The surface covered by the binder is a patch of beta strands and neighbouring loops on a bacterial Imm33-like domain-containing protein, mixing hydrophobic, aromatic and charged side chains. The binder is a nanobody, numbered sequentially along its chain. Every structure and binding change here is a computer prediction, not an experimental observation.

Target: MTQPVLLGASRSIIDGSAEWPIHGLRHRAEGQTSGWYVWSGELSDADDFFQPWHHEHFLEQWPELAHLLDLPPGSRFLVAPGHEDHWEDPALLDV

Starting nanobody: QVQLVESGGGLVQPRGSLRLSCAASGFTVGDYNMSWYRQAPGKEREMVSTIYRKGDYTNYSDSVKGRFTISRDNAKNTVYLHMNSLKPEDTAVYYCNAPDTLDIPWGQGTQVTVSS

Folding the sequences together gives this model.
């Protein structure tokens, strides 16, 4: 039996209303989490900005981003129409 | 110290122009995607333009597309917003920041007021 894998996603990612660009960052995996956080719009440190969401649901709603989830911990990405970038940020591994 | 200082705002007549500057210290702007945001009284802060760290790629909100130009001078560690054809609806405090992180404190912003 496979345990679900979780990521943090902003509300707009979950409800499908997200506007470009879409951002991601990956901390170290912990427990059931992959360490991914994905959002659109202004980033916030509000406690409820990111909600837990299954990887399976994210892949169903955002299949064009699926290849980015293979990037290792410490990775960041930004995607917009006609533009995709990813890079390493070692500071993400210290959280 | 990591700091952003916005400047160049002021009172301008409709159809006028302004150039905003965002001077950074304590980090290199060329290593980040950088955005201009604005916040009008009683409204949420909104992104108006982004210049991407890779290449000369830029993005604009529909409300400013064709009127505003974002640029970056890495030698001066500064991002600019050149605003043309200004409208009263552009009245706001303008801020710059990196959209990918919370590690960079917001500056004080610079007030742009377009007379009605």
């Amino acid at each position: 039996m496979t345990q679900p894998v979780l990521l943090g996603a902003s509300r707009s990612i979950i409800d499908g209303s997200a506007e470009w660009p879409i951002h991601g960052l990956r901390h170290r995996a912990e427990g059931q989490t992959s360490g991914w956080y994905v959002w659109s719009g202004e980033l916030s440190d509000a406690d409820d900005f990111f909600q837990p969401w299954h990887h399976e649901h994210f892949l169903e709603q955002w299949p064009e981003l699926a290849h980015l989830l293979d990037l290792p911990p410490g990775s960041r990405f930004l995607v917009a129409p006609g533009h995709e970038d990813h890079w390493e940020d070692p500071a993400l591994l210290d959280v | 110290q990591v700091q952003l200082v916005e400047s160049g705002g002021g009172l301008v007549q409709p159809r006028g122009s302004l150039r905003l500057s965002c001077a950074a210290s304590g980090f290199t702007v060329g290593d980040y995607n950088m955005s201009w945001y604005r916040q009008a009284p009683g409204k949420e802060r909104e992104m108006v333009s982004t210049i991407y760290r890779k290449g000369d790629y830029t993005n604009y909100s529909d409300s400013v597309k064709g009127r505003f130009t974002i640029s970056r001078d890495n030698a001066k560690n500064t991002v600019y917003l050149h605003m043309n054809s200004l409208k009263p609806e552009d009245t706001a405090v303008y801020y710059c920041n990196a959209p990918d992180t919370l590690d960079i404190p917001w500056g004080q912003g610079t007030q742009v007021t377009v007379s009605s």

Each round makes one or two mutations in the parent, the best design so far, and is compared with it.

## Round 1: position 99

Weaker or stronger: the binder with Pro99 to Ala in CDR3?

Stronger, by prediction. Proline packs against the target's His23, while alanine only grazes His23, Trp39 and Leu43. The binder's Asn59 gains contact with target Pro21. A smaller, less constrained residue may let the loop settle better. Ala99 carries forward.

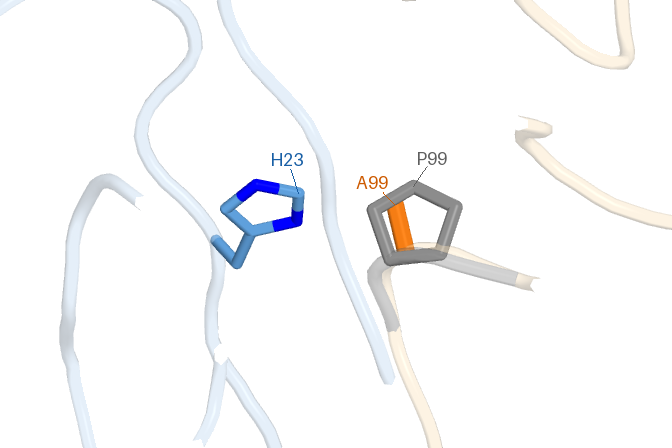
Pro99 to Ala beside His23, with the old side chain gray, the new one orange and target residues blue. Throughout, dashed lines are the polar contacts of just the one model drawn; the text follows the consensus of the predictions, so the two can differ.

## Round 2: position 101

Would dropping Thr101 to Asp from the panel mean missing a better binder?

No, predicted binding declines sharply. This CDR3 threonine only brushes the target's Leu43 and Arg76, and aspartate brushes just Leu43. However, the binder's Asp100 loses its hydrogen bond to target His23, so a second negative charge may unsettle the loop.

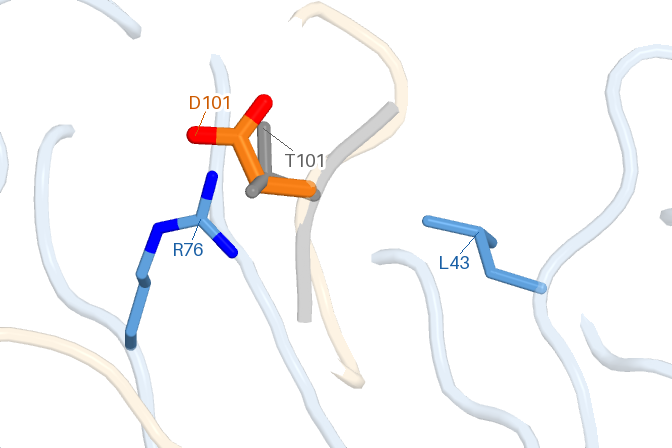
Thr101 to Asp, with target Leu43 and Arg76.

## Round 3: position 52

What does Tyr52 to Phe in CDR2 do to predicted binding?

Improvement. Both rings pack against the target's Pro21, Leu78 and His83, and phenylalanine trades Ala80 for Val79. The binder's Tyr57 picks up Ala80 and a hydrogen bond to the target's Pro81 backbone. This largely hydrophobic patch probably suits a side chain without a hydroxyl. Phe52 joins the parent.

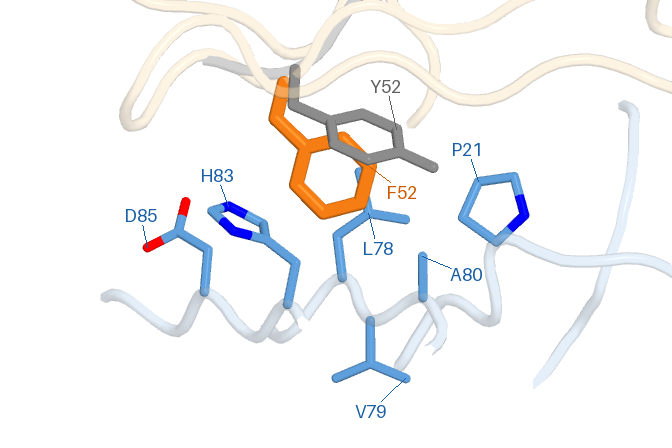
Tyr52 to Phe among target Pro21, Leu78, Val79, Ala80, His83 and Asp85.

## Round 4: positions 53 and 102

Does binding rise after Arg53 to Ser together with Leu102 to Ser?

No, it is predicted to fall. In CDR2, Arg53 forms a salt bridge with the target's Asp85 and lies against Trp87, whereas serine holds no lasting contact. In CDR3, Ser102 exchanges packing on target Leu43 and Asp45 for a hydrogen bond to Asp45. Either mutation could be responsible.

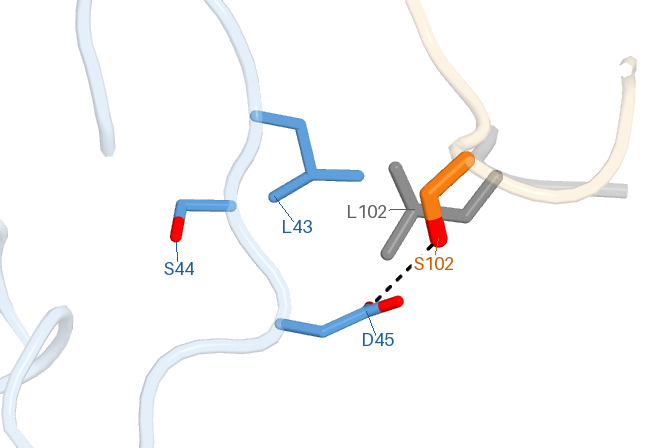
Leu102 to Ser beside target Leu43, Ser44 and Asp45.

## Round 5: position 101

What would you expect from Thr101 to Ser?

Expect weaker binding, probably. Both residues only skim the target's Leu43, so the contacts do not explain it. Threonine's branched side chain may help hold CDR3 in shape, which would also fit the aspartate result.

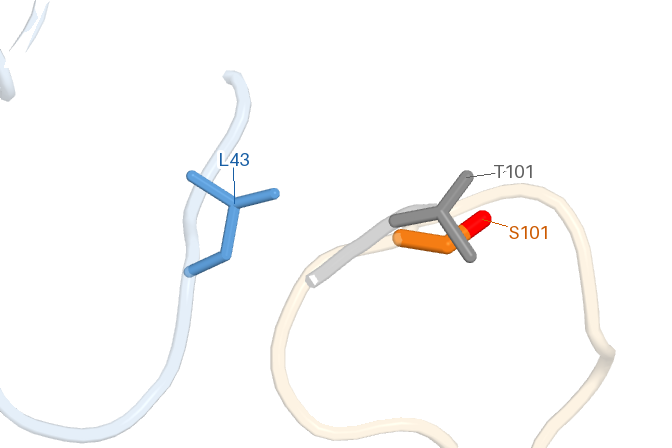
Thr101 to Ser near target Leu43.

## Round 6: positions 53 and 57

Does Arg53 to Asp with Tyr57 to Val make this a weaker binder?

Yes, far weaker in the model. Asp53 puts a negative charge near the target's Asp85, replacing a salt bridge with likely repulsion, although binder Lys54 now pairs with Asp85. Val57 keeps target His83 but loses Ala80 and the hydrogen bond to Pro81. The two effects cannot be separated.

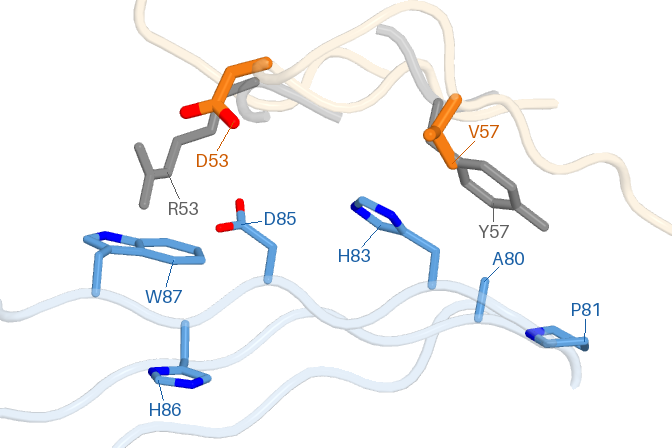
Arg53 to Asp and Tyr57 to Val, with target Ala80, Pro81, His83, Asp85 and Trp87.

## Round 7: positions 53 and 102

Weaker or stronger: the binder with Arg53 to Leu and Leu102 to Asp?

Much weaker, by prediction, and with no reliable bound structure to inspect. Leucine cannot reproduce arginine's salt bridge to the target's Asp85, and Asp102 would bring negative charge toward target Asp45. Both are plausible causes.

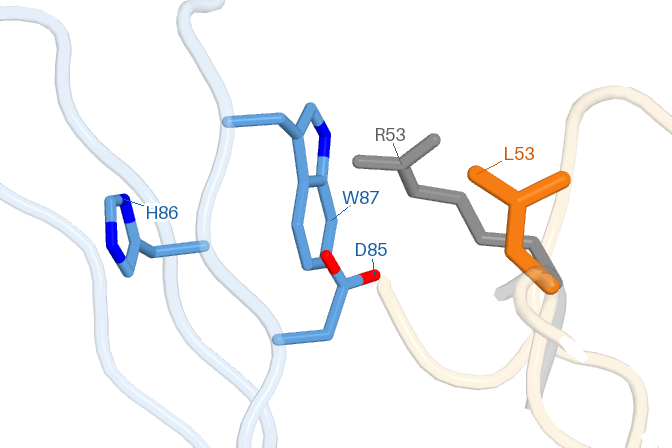
Arg53 to Leu, laid onto the parent's pose, with target Asp85, His86 and Trp87.

## Round 8: positions 52 and 100

Would passing over Phe52 to Arg with Asp100 to Ser mean missing a better binder?

No, computed binding drops steeply, and the binder's placement becomes uncertain. Arginine would bring charge into the hydrophobic patch around the target's Leu78 and Val79. Serine removes the CDR3 carboxylate that hydrogen-bonds to target His23. Either could hurt.

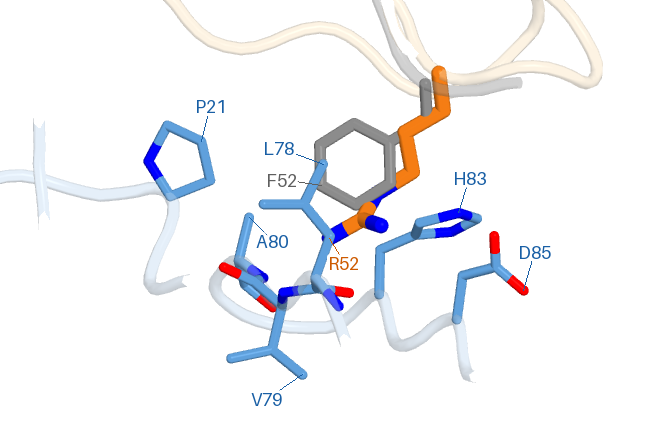
Phe52 to Arg, laid onto the parent's pose, with target Pro21, Leu78, Val79, His83 and nearby residues.

## Round 9: position 102

What is the predicted effect of Leu102 to Asn?

Negligible. Leucine packs against the target's Leu43 and Asp45. Asparagine still packs on Leu43 and hydrogen-bonds to its backbone and to Asp45, apparently an even trade. This tolerance hints that losing Arg53 matters in rounds 4 and 7, though serine and aspartate need not behave like asparagine. The parent keeps Leu102.

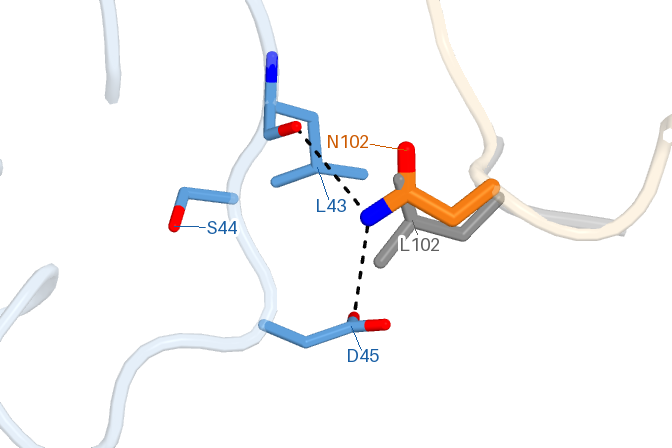
Leu102 to Asn beside target Leu43, Ser44 and Asp45.

## Round 10: position 99

Does binding rise after Ala99 to Arg?

No, the prediction falls heavily and gives no trustworthy arrangement of the complex. Alanine sits lightly against the target's His23 and Trp39, where a long, charged side chain probably lacks room. That fits alanine's advantage over proline.

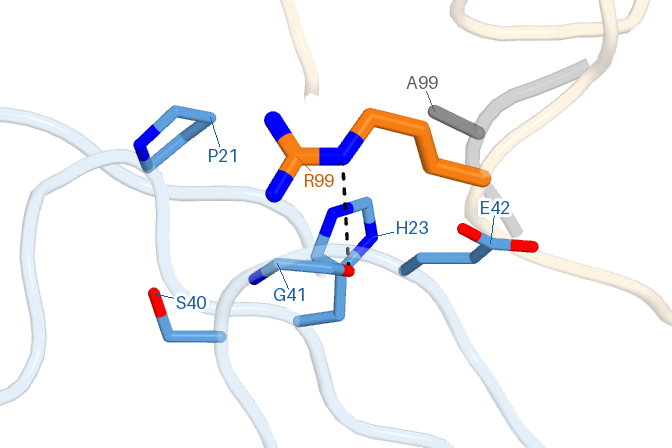
Ala99 to Arg, with target Pro21, His23, Ser40, Gly41 and Glu42.

## Round 11: position 50

What would you expect from Thr50 to Trp in CDR2?

Expect much weaker binding. Tryptophan keeps threonine's contact with the target's Pro21 and adds Ala80. But binder Tyr57 loses its hydrogen bond to target Pro81, and binder Asn59 leaves target Trp20 and Pro21. The bulky ring seems to displace its neighbours.

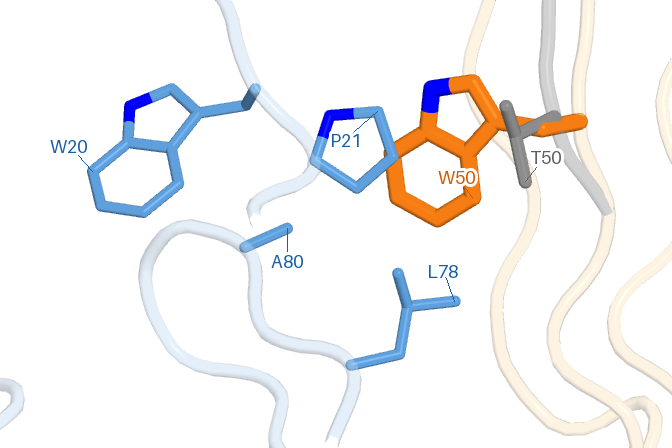
Thr50 to Trp among target Trp20, Pro21, Leu78 and Ala80.

## Round 12: positions 33 and 52

Does Asn33 to Pro with Phe52 to Met make this a weaker binder?

No, it is predicted to be far stronger. In CDR1, proline keeps asparagine's contact with the target's Leu78 and adds Trp87. Met52 retains target Leu78, Val79 and His83 but gives up Pro21, which binder Tyr57 now covers while losing its Pro81 hydrogen bond. Binder Asp100 also gains target Trp39.

A rigid ring and a flexible hydrophobic chain may together fit these strands more closely, but neither can be credited alone. Both enter the parent.

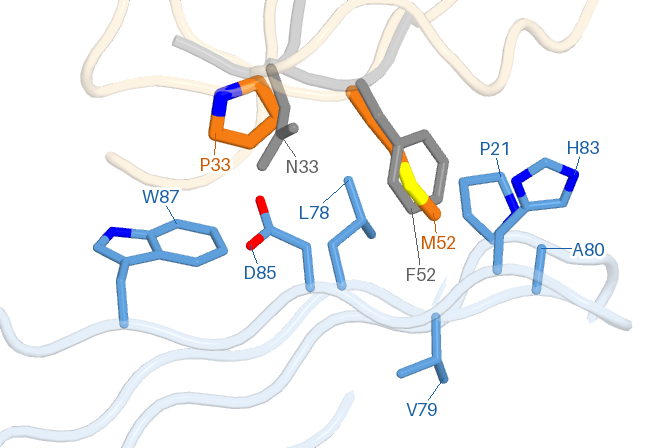
Asn33 to Pro and Phe52 to Met, with target Pro21, Leu78, Val79, His83, Trp87 and nearby residues.

## Round 13: positions 57 and 100

Weaker or stronger: the binder with Tyr57 to Met and Asp100 to Asn?

Far weaker, as modelled. Tyr57 spans the target's Pro21, Ala80 and His83, while methionine reaches only His83. In this parent, Asp100 packs against target Trp39 and Arg76, holding the latter by a salt bridge and a backbone hydrogen bond. Neutral asparagine keeps only the backbone bond. Both losses may contribute.

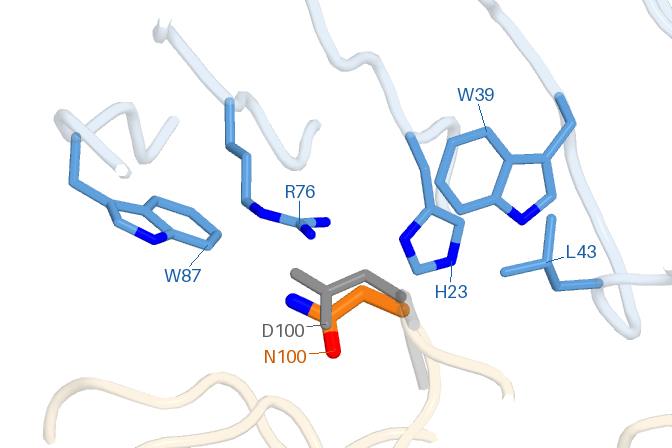
Asp100 to Asn, with target His23, Trp39, Leu43, Arg76 and Trp87.

## Round 14: positions 31 and 100

Would leaving out Asp31 to Asn with Asp100 to Ser mean missing a better binder?

No, predicted binding declines. Position 31 in CDR1 hardly meets the target's Trp87 either way. Ser100 keeps the backbone hydrogen bond to target Arg76 but loses the salt bridge and packing, making it the likelier cause, though it is not tested alone.

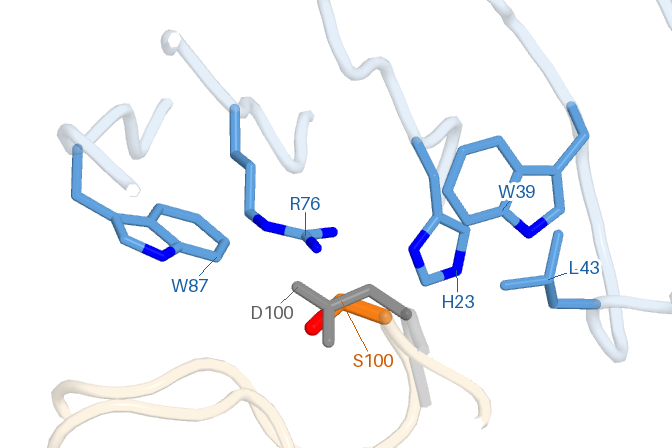
Asp100 to Ser, with target His23, Trp39, Leu43, Arg76 and Trp87.

## Round 15: positions 57 and 100

What does Tyr57 to Gly with Asp100 to Tyr do to predicted binding?

Decline, and a large one. Glycine gives up the target's Pro21 and Ala80 and scarcely reaches His83. Tyr100 packs against target Trp39 and Arg76 but makes neither the salt bridge nor the backbone bond. This pair cannot show which loss costs more.

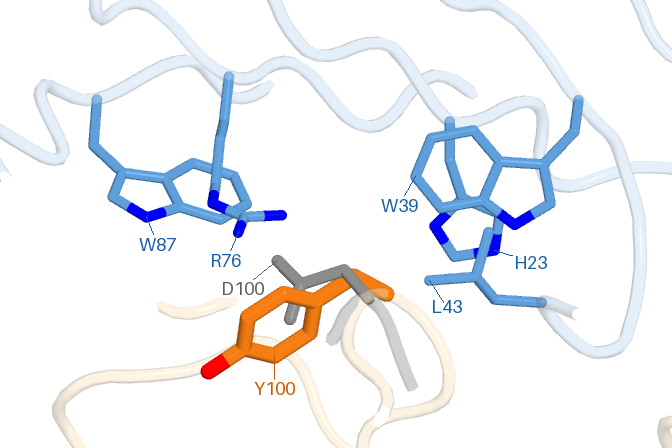
Asp100 to Tyr, with target His23, Trp39, Leu43, Arg76 and Trp87.

## Round 16: position 101

Does binding rise after Thr101 to Gln?

No, it falls sharply in the model. Where threonine makes only glancing contacts, glutamine hydrogen-bonds to the target's Arg76 and Trp87 and packs against Asp89. Yet the binder's framework Arg45 loses its salt bridge to target Glu42, binder Met47 leaves target Gly41, and binder Arg53 leaves target Trp87. The nanobody seems to shift, again suggesting that threonine supports the loop's fit.

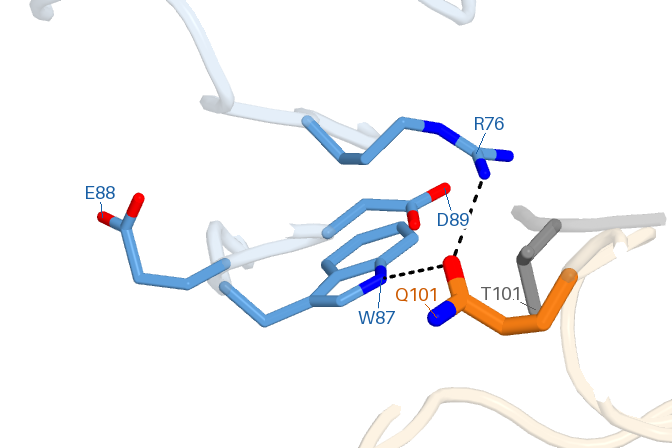
Thr101 to Gln, with the parent laid onto the new pose, beside target Arg76, Trp87, Glu88 and Asp89.

## Round 17: position 100

What would you expect from Asp100 to Tyr alone?

Expect far weaker binding, with no dependable docked structure. A bulky, neutral ring cannot replace aspartate's salt bridge to the target's Arg76 and may crowd Trp39. This mutation could therefore account for round 15 by itself, leaving the cost of Gly57 unknown.

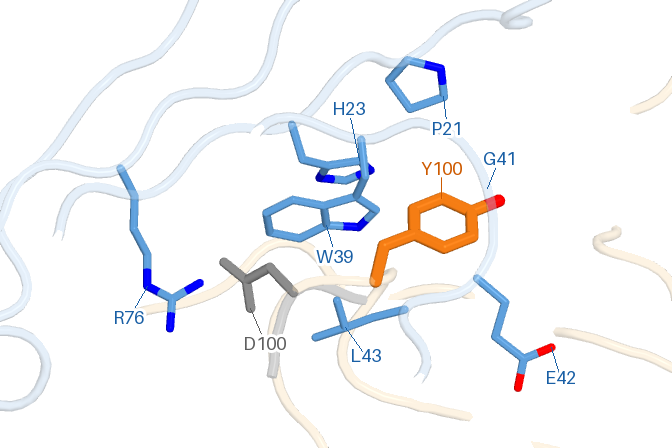
Asp100 to Tyr, with target His23, Trp39, Arg76 and nearby residues.

## The resulting design

The best design comes from round 12 and differs from the start by Asn33 to Pro, Tyr52 to Met and Pro99 to Ala. It is predicted to bind far better, with a confidently modelled interface.

Final nanobody: QVQLVESGGGLVQPRGSLRLSCAASGFTVGDYPMSWYRQAPGKEREMVSTIMRKGDYTNYSDSVKGRFTISRDNAKNTVYLHMNSLKPEDTAVYYCNAADTLDIPWGQGTQVTVSS

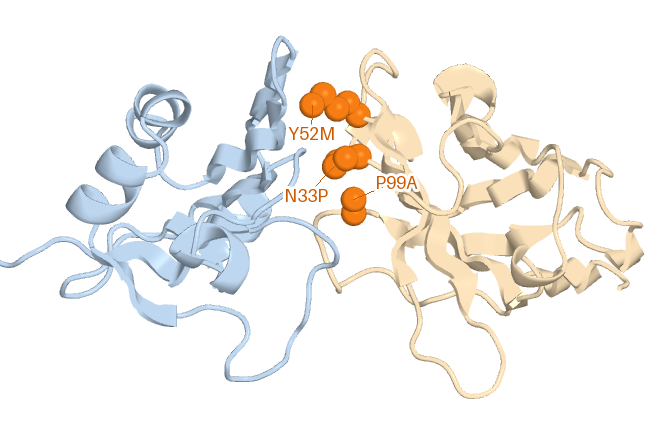
The whole final complex, with the target pale blue, the binder pale orange and side chains that differ from the start as orange spheres.

## What this target wants

The predictions favor hydrophobic packing over the target's Leu78, Val79, His83 and Trp87, supplied by binder Pro33 and Met52 as a pair. At binder position 52, phenylalanine also outperforms tyrosine. The ring of binder Tyr57 extends the coverage to target Pro21 and Ala80, although its replacements are only tested alongside other mutations.

Around that patch, the models favor complementary charges: binder Asp100 against target Arg76, binder Arg53 against target Asp85, and framework Arg45 against target Glu42. Every variant lacking Asp100 or Arg53 fares worse, but only Asp100 is replaced in isolation.

Within CDR3, the predictions favor a small alanine at 99, threonine at 101, and leucine or asparagine at 102. They argue against bulk at binder positions 50, 99 and 100 and, less certainly, against charge at 52 or acidic residues facing the target's Asp45 and Asp85. Extra contacts are no guarantee of better predicted binding when they cost established ones elsewhere.